Researcher: The target is a chicken RING-type E3 ubiquitin transferase: MEAALDTRCPVCLDNWDSAAYTMPCCHQFCFPCIQRWTSTRPQCPLCKQAVESIIHTVGPLSSVSNSTMEIK

The starting design is an antibody Fv, with heavy (HC) and light (LC) chains each numbered sequentially: VH: EVQLQQSGTVLARPGASVKMSCEASGYSFTYYILHWVKQRPGQGLEWIGAIDIEINDISYIQKFKGKAKLTAVTSTTSVYMELSSLTNEDSAVYYCTLDSYDSDSFYWGQGTLVTVSA VL: EIVLTQSPVTLSVTPGDSVSLSCRASRDYYIPLHWFQQTSHESPRLLIKYASELESGIPSRFSGSGSGTDFTLSINSVETEDFGMYFCQQDVAFRSTFGGGTKLEIK

Predicted starting complex, target first:
Amino acid sequence: MEAALDTRCPVCLDNWDSAAYTMPCCHQFCFPCIQRWTSTRPQCPLCKQAVESIIHTVGPLSSVSNSTMEIK
Amino acid sequence: EVQLQQSGTVLARPGASVKMSCEASGYSFTYYILHWVKQRPGQGLEWIGAIDIEINDISYIQKFKGKAKLTAVTSTTSVYMELSSLTNEDSAVYYCTLDSYDSDSFYWGQGTLVTVSA
Amino acid sequence: EIVLTQSPVTLSVTPGDSVSLSCRASRDYYIPLHWFQQTSHESPRLLIKYASELESGIPSRFSGSGSGTDFTLSINSVETEDFGMYFCQQDVAFRSTFGGGTKLEIK
Repeated sequence: MEAALDTRCPVCLDNWDSAAYTMPCCHQFCFPCIQRWTSTRPQCPLCKQAVESIIHTVGPLSSVSNSTMEIK
Repeated sequence: EVQLQQSGTVLARPGASVKMSCEASGYSFTYYILHWVKQRPGQGLEWIGAIDIEINDISYIQKFKGKAKLTAVTSTTSVYMELSSLTNEDSAVYYCTLDSYDSDSFYWGQGTLVTVSA
Repeated sequence: EIVLTQSPVTLSVTPGDSVSLSCRASRDYYIPLHWFQQTSHESPRLLIKYASELESGIPSRFSGSGSGTDFTLSINSVETEDFGMYFCQQDVAFRSTFGGGTKLEIK
């Protein structure tokens, strides 16, 4: 299977390092990118909806869990 | 009603610099970004860069780094763009635009015509 | 860098014809894509935002469709004031790029 590797984070245009989702709009970014973005602009970089929280995975692959970061 | 008022037409010589302004009024947005766009006669639209006045966050497309300089005066609604080392290729209409996060709307100034000639 | 490719470059029609203008993006994820009209030497005006949302005050003969990499602006029954340039724009992370434009001209 050959994965499509040219899909990248809309902010940094690089590989997914640590996937995160903005809520409520559910758009996907690298966690570092969306964390930095929302620290100064509380809107989604794609649709401009207010970002209330970020859901992101934490921990190594063998014990991955989701974490929620509240915005504001 | 939101209005973007741009400074007037500029006639300049090669090698000079020009500074133009864009003043926003009639808005109540909390979050917005002002953009600058270039259009040469008979050509398409070319994004130059943007400034978020509130946090002084400035970005440029690579082509205009070192050519264009965006500034704002603290506590005003005015943004400035300076173009340096002018050549004939800088002759264009330059638009400022406002991208409002709150209202999800786009506003355009009337444009500033820059003509560079010997 | 997201490249937008518009086609055709020029489209010659008679008033009353229905037309479709194409914009293709170089990326295959969600693209906030908008359509602008520029008639004569005035500032562009927004027609369609987010591929399909008609801007307030724009006639309903304009519509937009598409997602992913392929987007279309449609004009049902072209009127004489519709002739001019049409641009697509993306503004991912509030950094814009524009397509090269399509000139809609009278046949």

How does it sit?

Modeller: Every pose and outcome here is computed, not measured. HC D52 and D57 form salt bridges with target R41, while HC D99, HC D104 and LC D91 pair with target K48. The LC loops rest against target P10, W37 and the stretch from P45 to C47.

Researcher: The first step combines HC Y31N and LC Y29D, both in CDR1. The tyrosines pack against target P42 and P10 respectively. What happens?

Modeller: The modelled interface improves, making this the current lead. Neither new residue makes a firm contact, but LC S26 and R27 gain hydrogen bonds to the target backbone around D6 and R8. Removing a bulky ring may let that loop settle, though neither change is isolated.

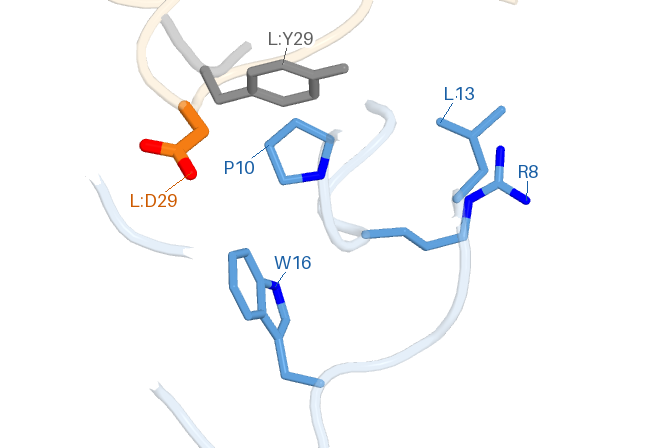
LC Y29D near target R8, P10, L13 and W16, with the old side chain gray, the new one orange and the target blue. Only one of the repeated predictions is pictured each time, with dashes for its possible hydrogen bonds; the discussion ignores those that don't recur across predictions.

Researcher: What about HC D99N, in CDR3, where the aspartate pairs with target K48?

Modeller: It ranks lower, with no reliable pose. Asparagine keeps the size but drops the charge, so that salt bridge probably matters.

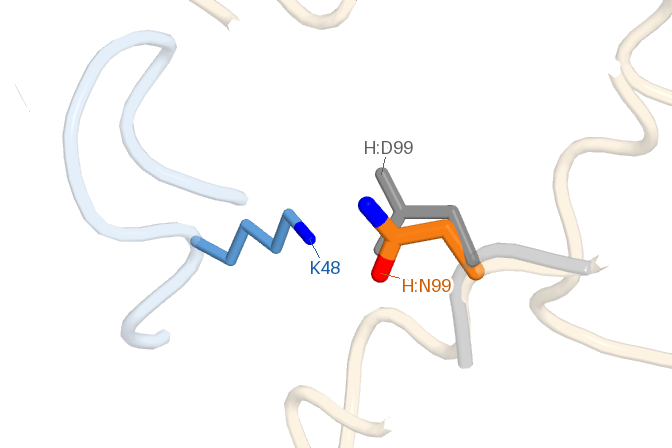
HC D99N beside target K48, overlaid on the earlier pose.

Researcher: Next come LC R27D and Y50W. R27 pairs with target D6 and bonds to the nearby backbone; Y50, in CDR2, lies against target C47 and bonds to its backbone.

Modeller: They are predicted to impair binding severely, and no dependable pose emerges. Aspartate could repel target D6, and tryptophan lacks the tyrosine hydroxyl; either might be responsible.

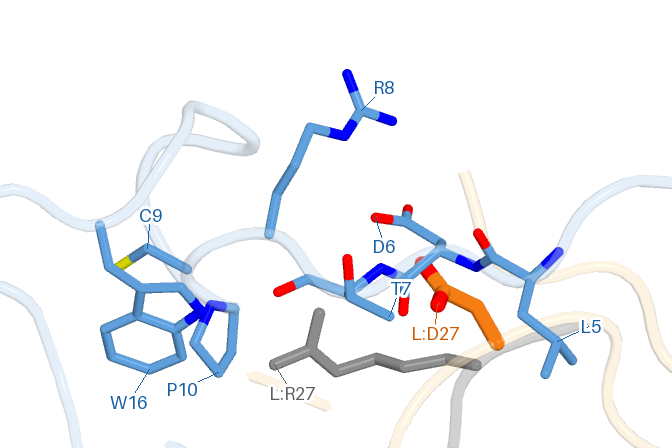
LC R27D near target D6, R8 and P10, overlaid on the earlier pose.

Researcher: And HC Y101P with F106Y, in CDR3? Y101 rests on target Q43, and F106 grazes target K48.

Modeller: The modelled interaction gets weaker. HC Y106 hydrogen-bonds to target K48, but HC P101 makes only glancing contact, and the pose shifts, costing LC contacts with target D6. Proline may remove useful packing and constrain the loop.

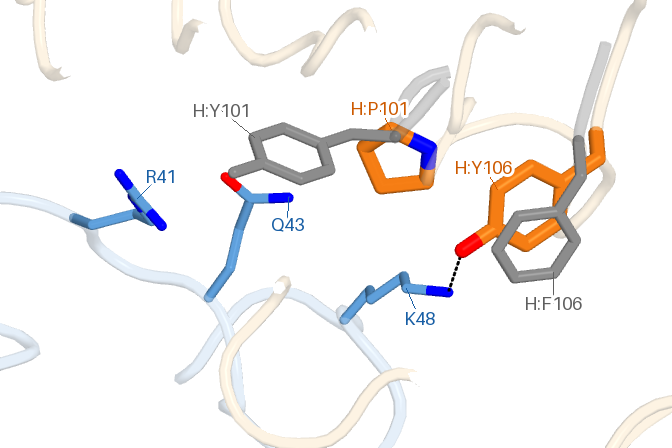
HC Y101P and F106Y with target R41, Q43 and K48.

Researcher: HC D57E lengthens a CDR2 acid that pairs with target R41. How does it fare?

Modeller: It ranks higher and becomes the current lead. The glutamate itself has no lasting contact. Instead the pose shifts: HC N31 hydrogen-bonds to target R41 and Q43, and HC I33 meets target W37, while LC contacts with target D6 are lost. The benefit seems to come from this repositioning.

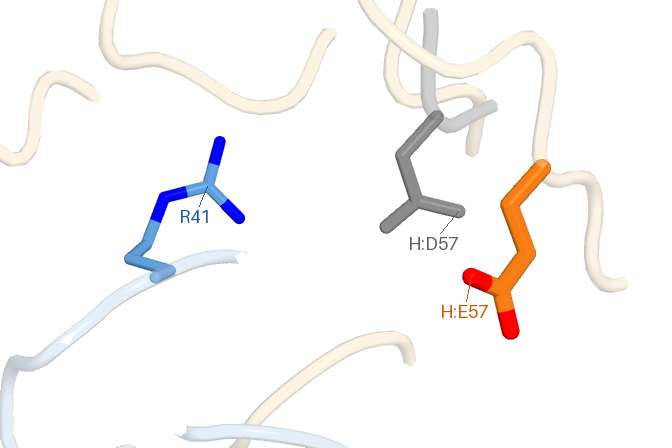
HC D57E with target R41.

Researcher: Now LC R27W and I31Y, in CDR1. R27 lies against the like-charged target R8, and I31 against target P10.

Modeller: The modelled interface deteriorates. Both rings reach target L13, but LC I2 loses that residue and LC D29 loses the salt bridge it now makes with target R8. The added bulk probably displaces useful neighbours.

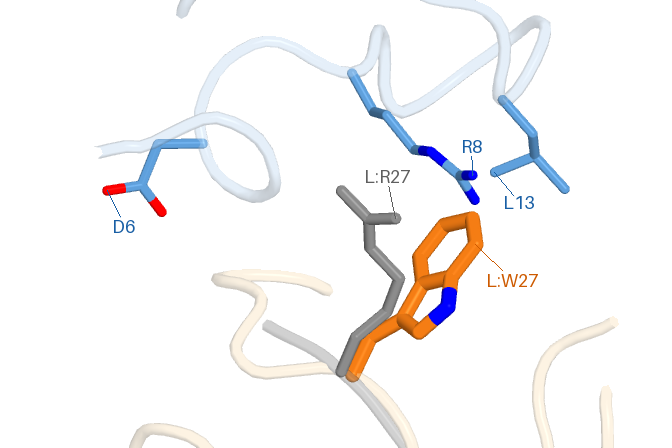
LC R27W near target D6, R8 and L13.

Researcher: What of LC Y30E, whose tyrosine only brushes target L46?

Modeller: The ranking is essentially unchanged, and the current lead stays. Glutamate brushes the same leucine, suggesting that this position contributes little.

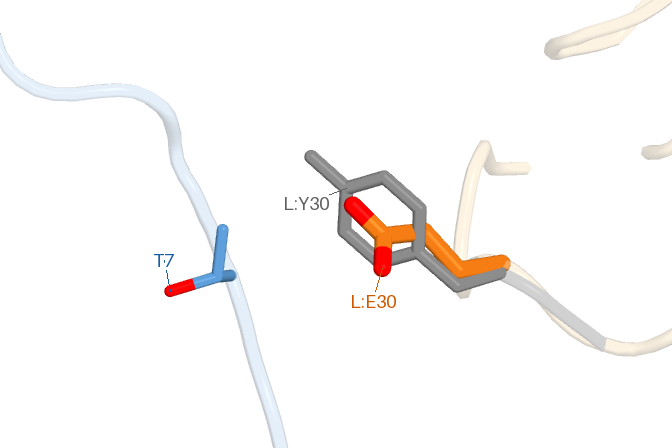
LC Y30E near target T7.

Researcher: Take HC Y101T with LC R95M. Y101 now packs against target W37, R41, Q43 and K48. R95, in CDR3, bonds to the backbone of target P10 and V11.

Modeller: The design ranks far lower and has no trustworthy pose. Threonine cannot cover the same surface, and methionine cannot donate those hydrogen bonds, so both are plausible causes.

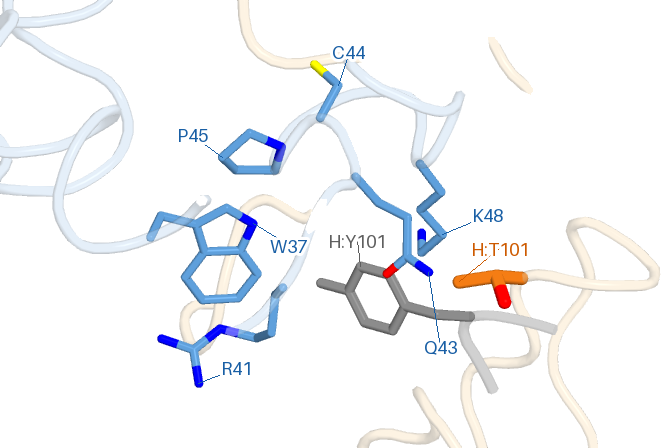
HC Y101T among target W37, R41, Q43 and K48.

Researcher: How about HC Y32R with LC Y50V? The backbone of Y32, in CDR1, bonds to target R41, and Y50 holds target C47.

Modeller: The modelled interaction gets much weaker. HC R32 bonds to the backbone of target T40 but brings positive charge beside target R41, which loses its contacts with HC N31 and Y101. LC V50 has no stable contact. Repulsion and the lost tyrosine may both contribute.

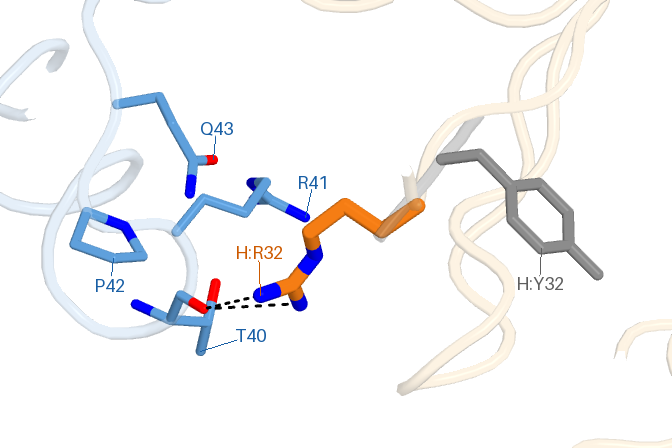
HC Y32R near target T40, R41, P42 and Q43.

Researcher: Next are HC N31D and LC D29Y. N31 hydrogen-bonds to target R41 and Q43, and D29 pairs with target R8.

Modeller: The pair is predicted to impair binding. HC D31 keeps no steady contact, despite a charge that should suit arginine. LC Y29 packs against target R8 and L13 without a salt bridge. Packing apparently fails to replace the lost polar contacts.

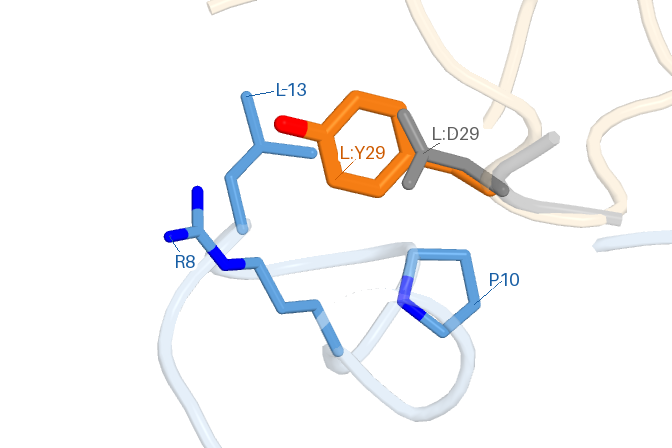
LC D29Y with target R8, P10 and L13.

Researcher: HC I33V and LC I31V trim the CDR1 isoleucines that touch target W37 and P10 respectively. Does that register?

Modeller: The modelled interface deteriorates. Both valines only skim the target, and LC I2, D29 and R95 lose contacts too. At one or both sites, isoleucine's extra carbon probably keeps the packing snug.

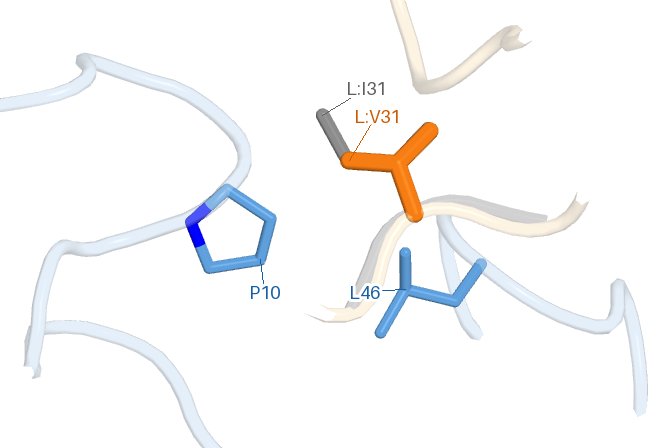
LC I31V with target P10 and L46.

Researcher: And LC P32Y alone, where the CDR1 proline sits against target L46?

Modeller: It ranks lower. Tyrosine hydrogen-bonds to target H27 and packs against target L46 and C47, yet LC I31 comes off target P10. Proline may hold the loop in a shape that matters more than the added contacts.

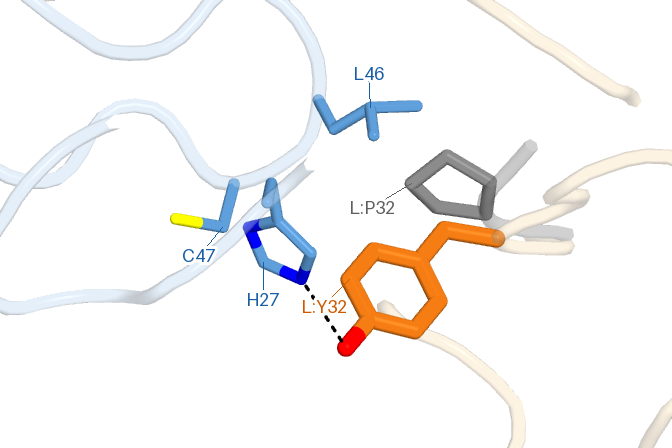
LC P32Y with target H27, L46 and C47.

Researcher: What about HC N31Q with LC F94W? N31 bonds to target R41 and Q43, and F94, in CDR3, rests on target W37.

Modeller: The modelled interaction gets weaker. LC W94 spreads from target W37 to K48 and bonds to the backbone of target C44 and P45. However, the pose shifts, HC Q31 finds no steady partner, and HC I33 and Y101 leave target W37. The larger ring may compete with the HC for that surface.

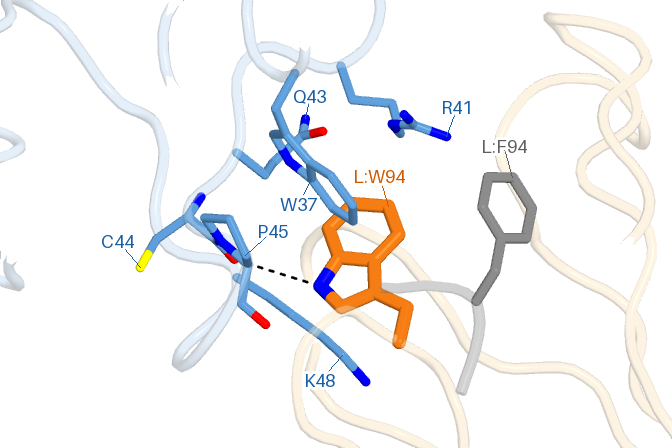
LC F94W among target W37, R41, Q43, P45 and K48, with the old binder overlaid on the new pose.

Researcher: Consider HC D104N with LC R27H. D104, in CDR3, pairs with target K48, and R27 sits against target R8.

Modeller: The design ranks about level, so the current lead stays. HC N104 touches target K48 without a salt bridge, while LC H27 hydrogen-bonds to target R8. Relieved repulsion may offset the lost pairing, or neither may matter much.

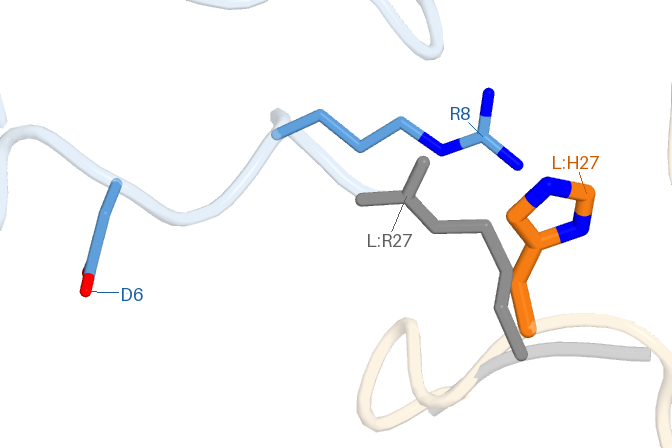
LC R27H near target D6 and R8.

Researcher: Then HC S100E and LC A93I, both in CDR3? The backbone of S100 bonds to target K48, and A93 nestles against target V11 and W37.

Modeller: The modelled interface deteriorates sharply, leaving no convincing pose. One or both sites probably lack room for a larger side chain.

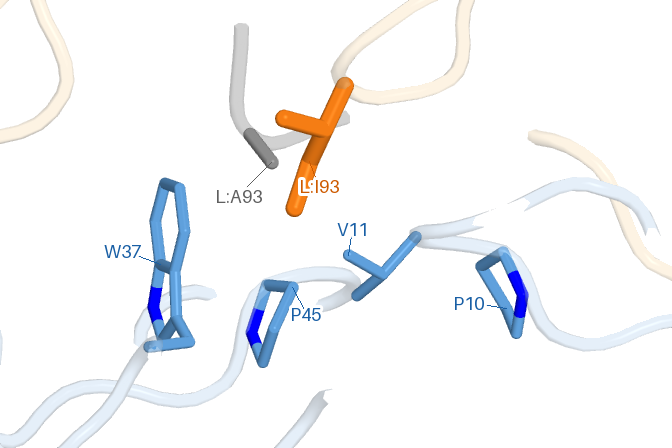
LC A93I with target P10, V11, W37 and P45.

Researcher: How do HC D104E and LC R27D do together? The old residues again face target K48 and R8 respectively.

Modeller: They rank lower. LC D27 forms a salt bridge with target R8, but LC D29 stops packing there, and HC E104 loses the salt bridge to target K48. Since asparagine at HC 104 also loses it without an overall cost, these contacts don't fully explain the decline.

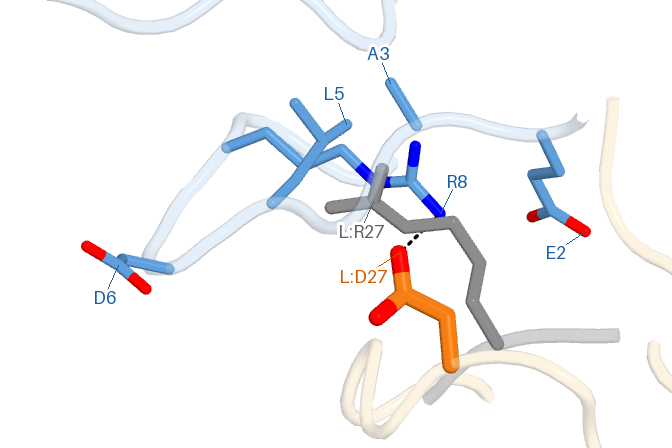
LC R27D near target E2, D6 and R8.

Researcher: Now HC Y101W with LC D91N, both in CDR3. Y101 spans target W37, R41, Q43 and K48, while D91 just grazes target P45.

Modeller: This is predicted to improve binding and becomes the current lead. HC W101 keeps those contacts and adds target C44 and P45, although HC I33 leaves target W37. LC N91 remains peripheral. The broader ring plausibly fills the site better, but the asparagine may also help.

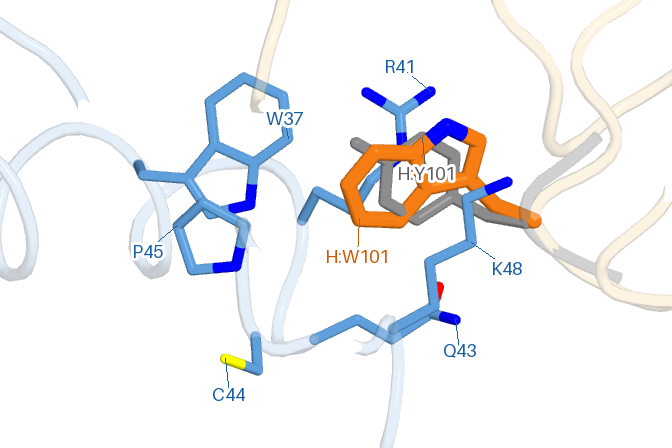
HC Y101W among target W37, R41, Q43, C44, P45 and K48.

Researcher: And HC S100W with W101D? S100 bonds through its backbone to target K48, and W101 covers the patch you just described.

Modeller: That ranks far lower, with no credible pose. Moving the ring one position along probably crowds the loop, while aspartate would leave the patch uncovered.

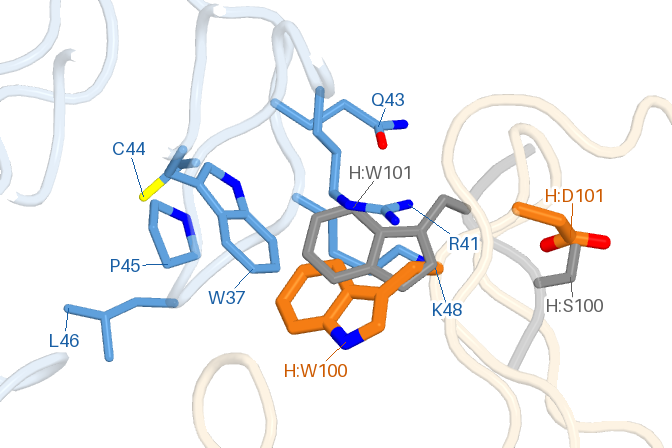
HC S100W and W101D near target W37, R41, Q43, P45 and K48.

Researcher: Which design is best overall?

Modeller: The one carrying HC Y31N, D57E and Y101W with LC Y29D and D91N. It ranks far above the start, and its predicted interface is moderately confident: VH: EVQLQQSGTVLARPGASVKMSCEASGYSFTNYILHWVKQRPGQGLEWIGAIDIEINEISYIQKFKGKAKLTAVTSTTSVYMELSSLTNEDSAVYYCTLDSWDSDSFYWGQGTLVTVSA VL: EIVLTQSPVTLSVTPGDSVSLSCRASRDDYIPLHWFQQTSHESPRLLIKYASELESGIPSRFSGSGSGTDFTLSINSVETEDFGMYFCQQNVAFRSTFGGGTKLEIK

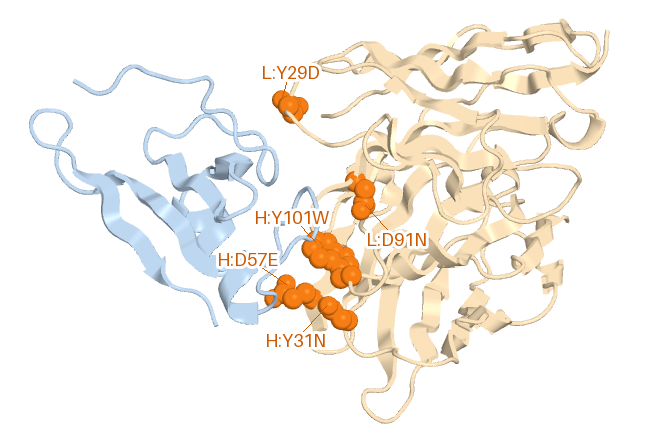
The final complex, with the target pale blue, the binder pale orange and the changed side chains as orange spheres.

Researcher: So what does this target want from a binder?

Modeller: The predictions favor a large aromatic at HC 101, covering target W37, R41 and Q43 to P45, with acids placed against the target's basic residues: HC D99 at K48, HC D52 at R41 and LC D29 at R8. They also favor asparagine at HC 31 for hydrogen bonds, and glutamate at HC 57, apparently for its effect on the pose.

Around target P10, V11, W37 and L46, they favor the close nonpolar fit of LC I31, P32, A93 and F94, with LC Y50 holding target C47. LC 30 looks tolerant. They argue against neutralizing HC D99, placing positive charge beside target R41, shortening the isoleucines at HC 33 and LC 31, or enlarging HC S100, LC P32 or LC A93. Much of this rests on paired changes, so individual preferences remain inferences.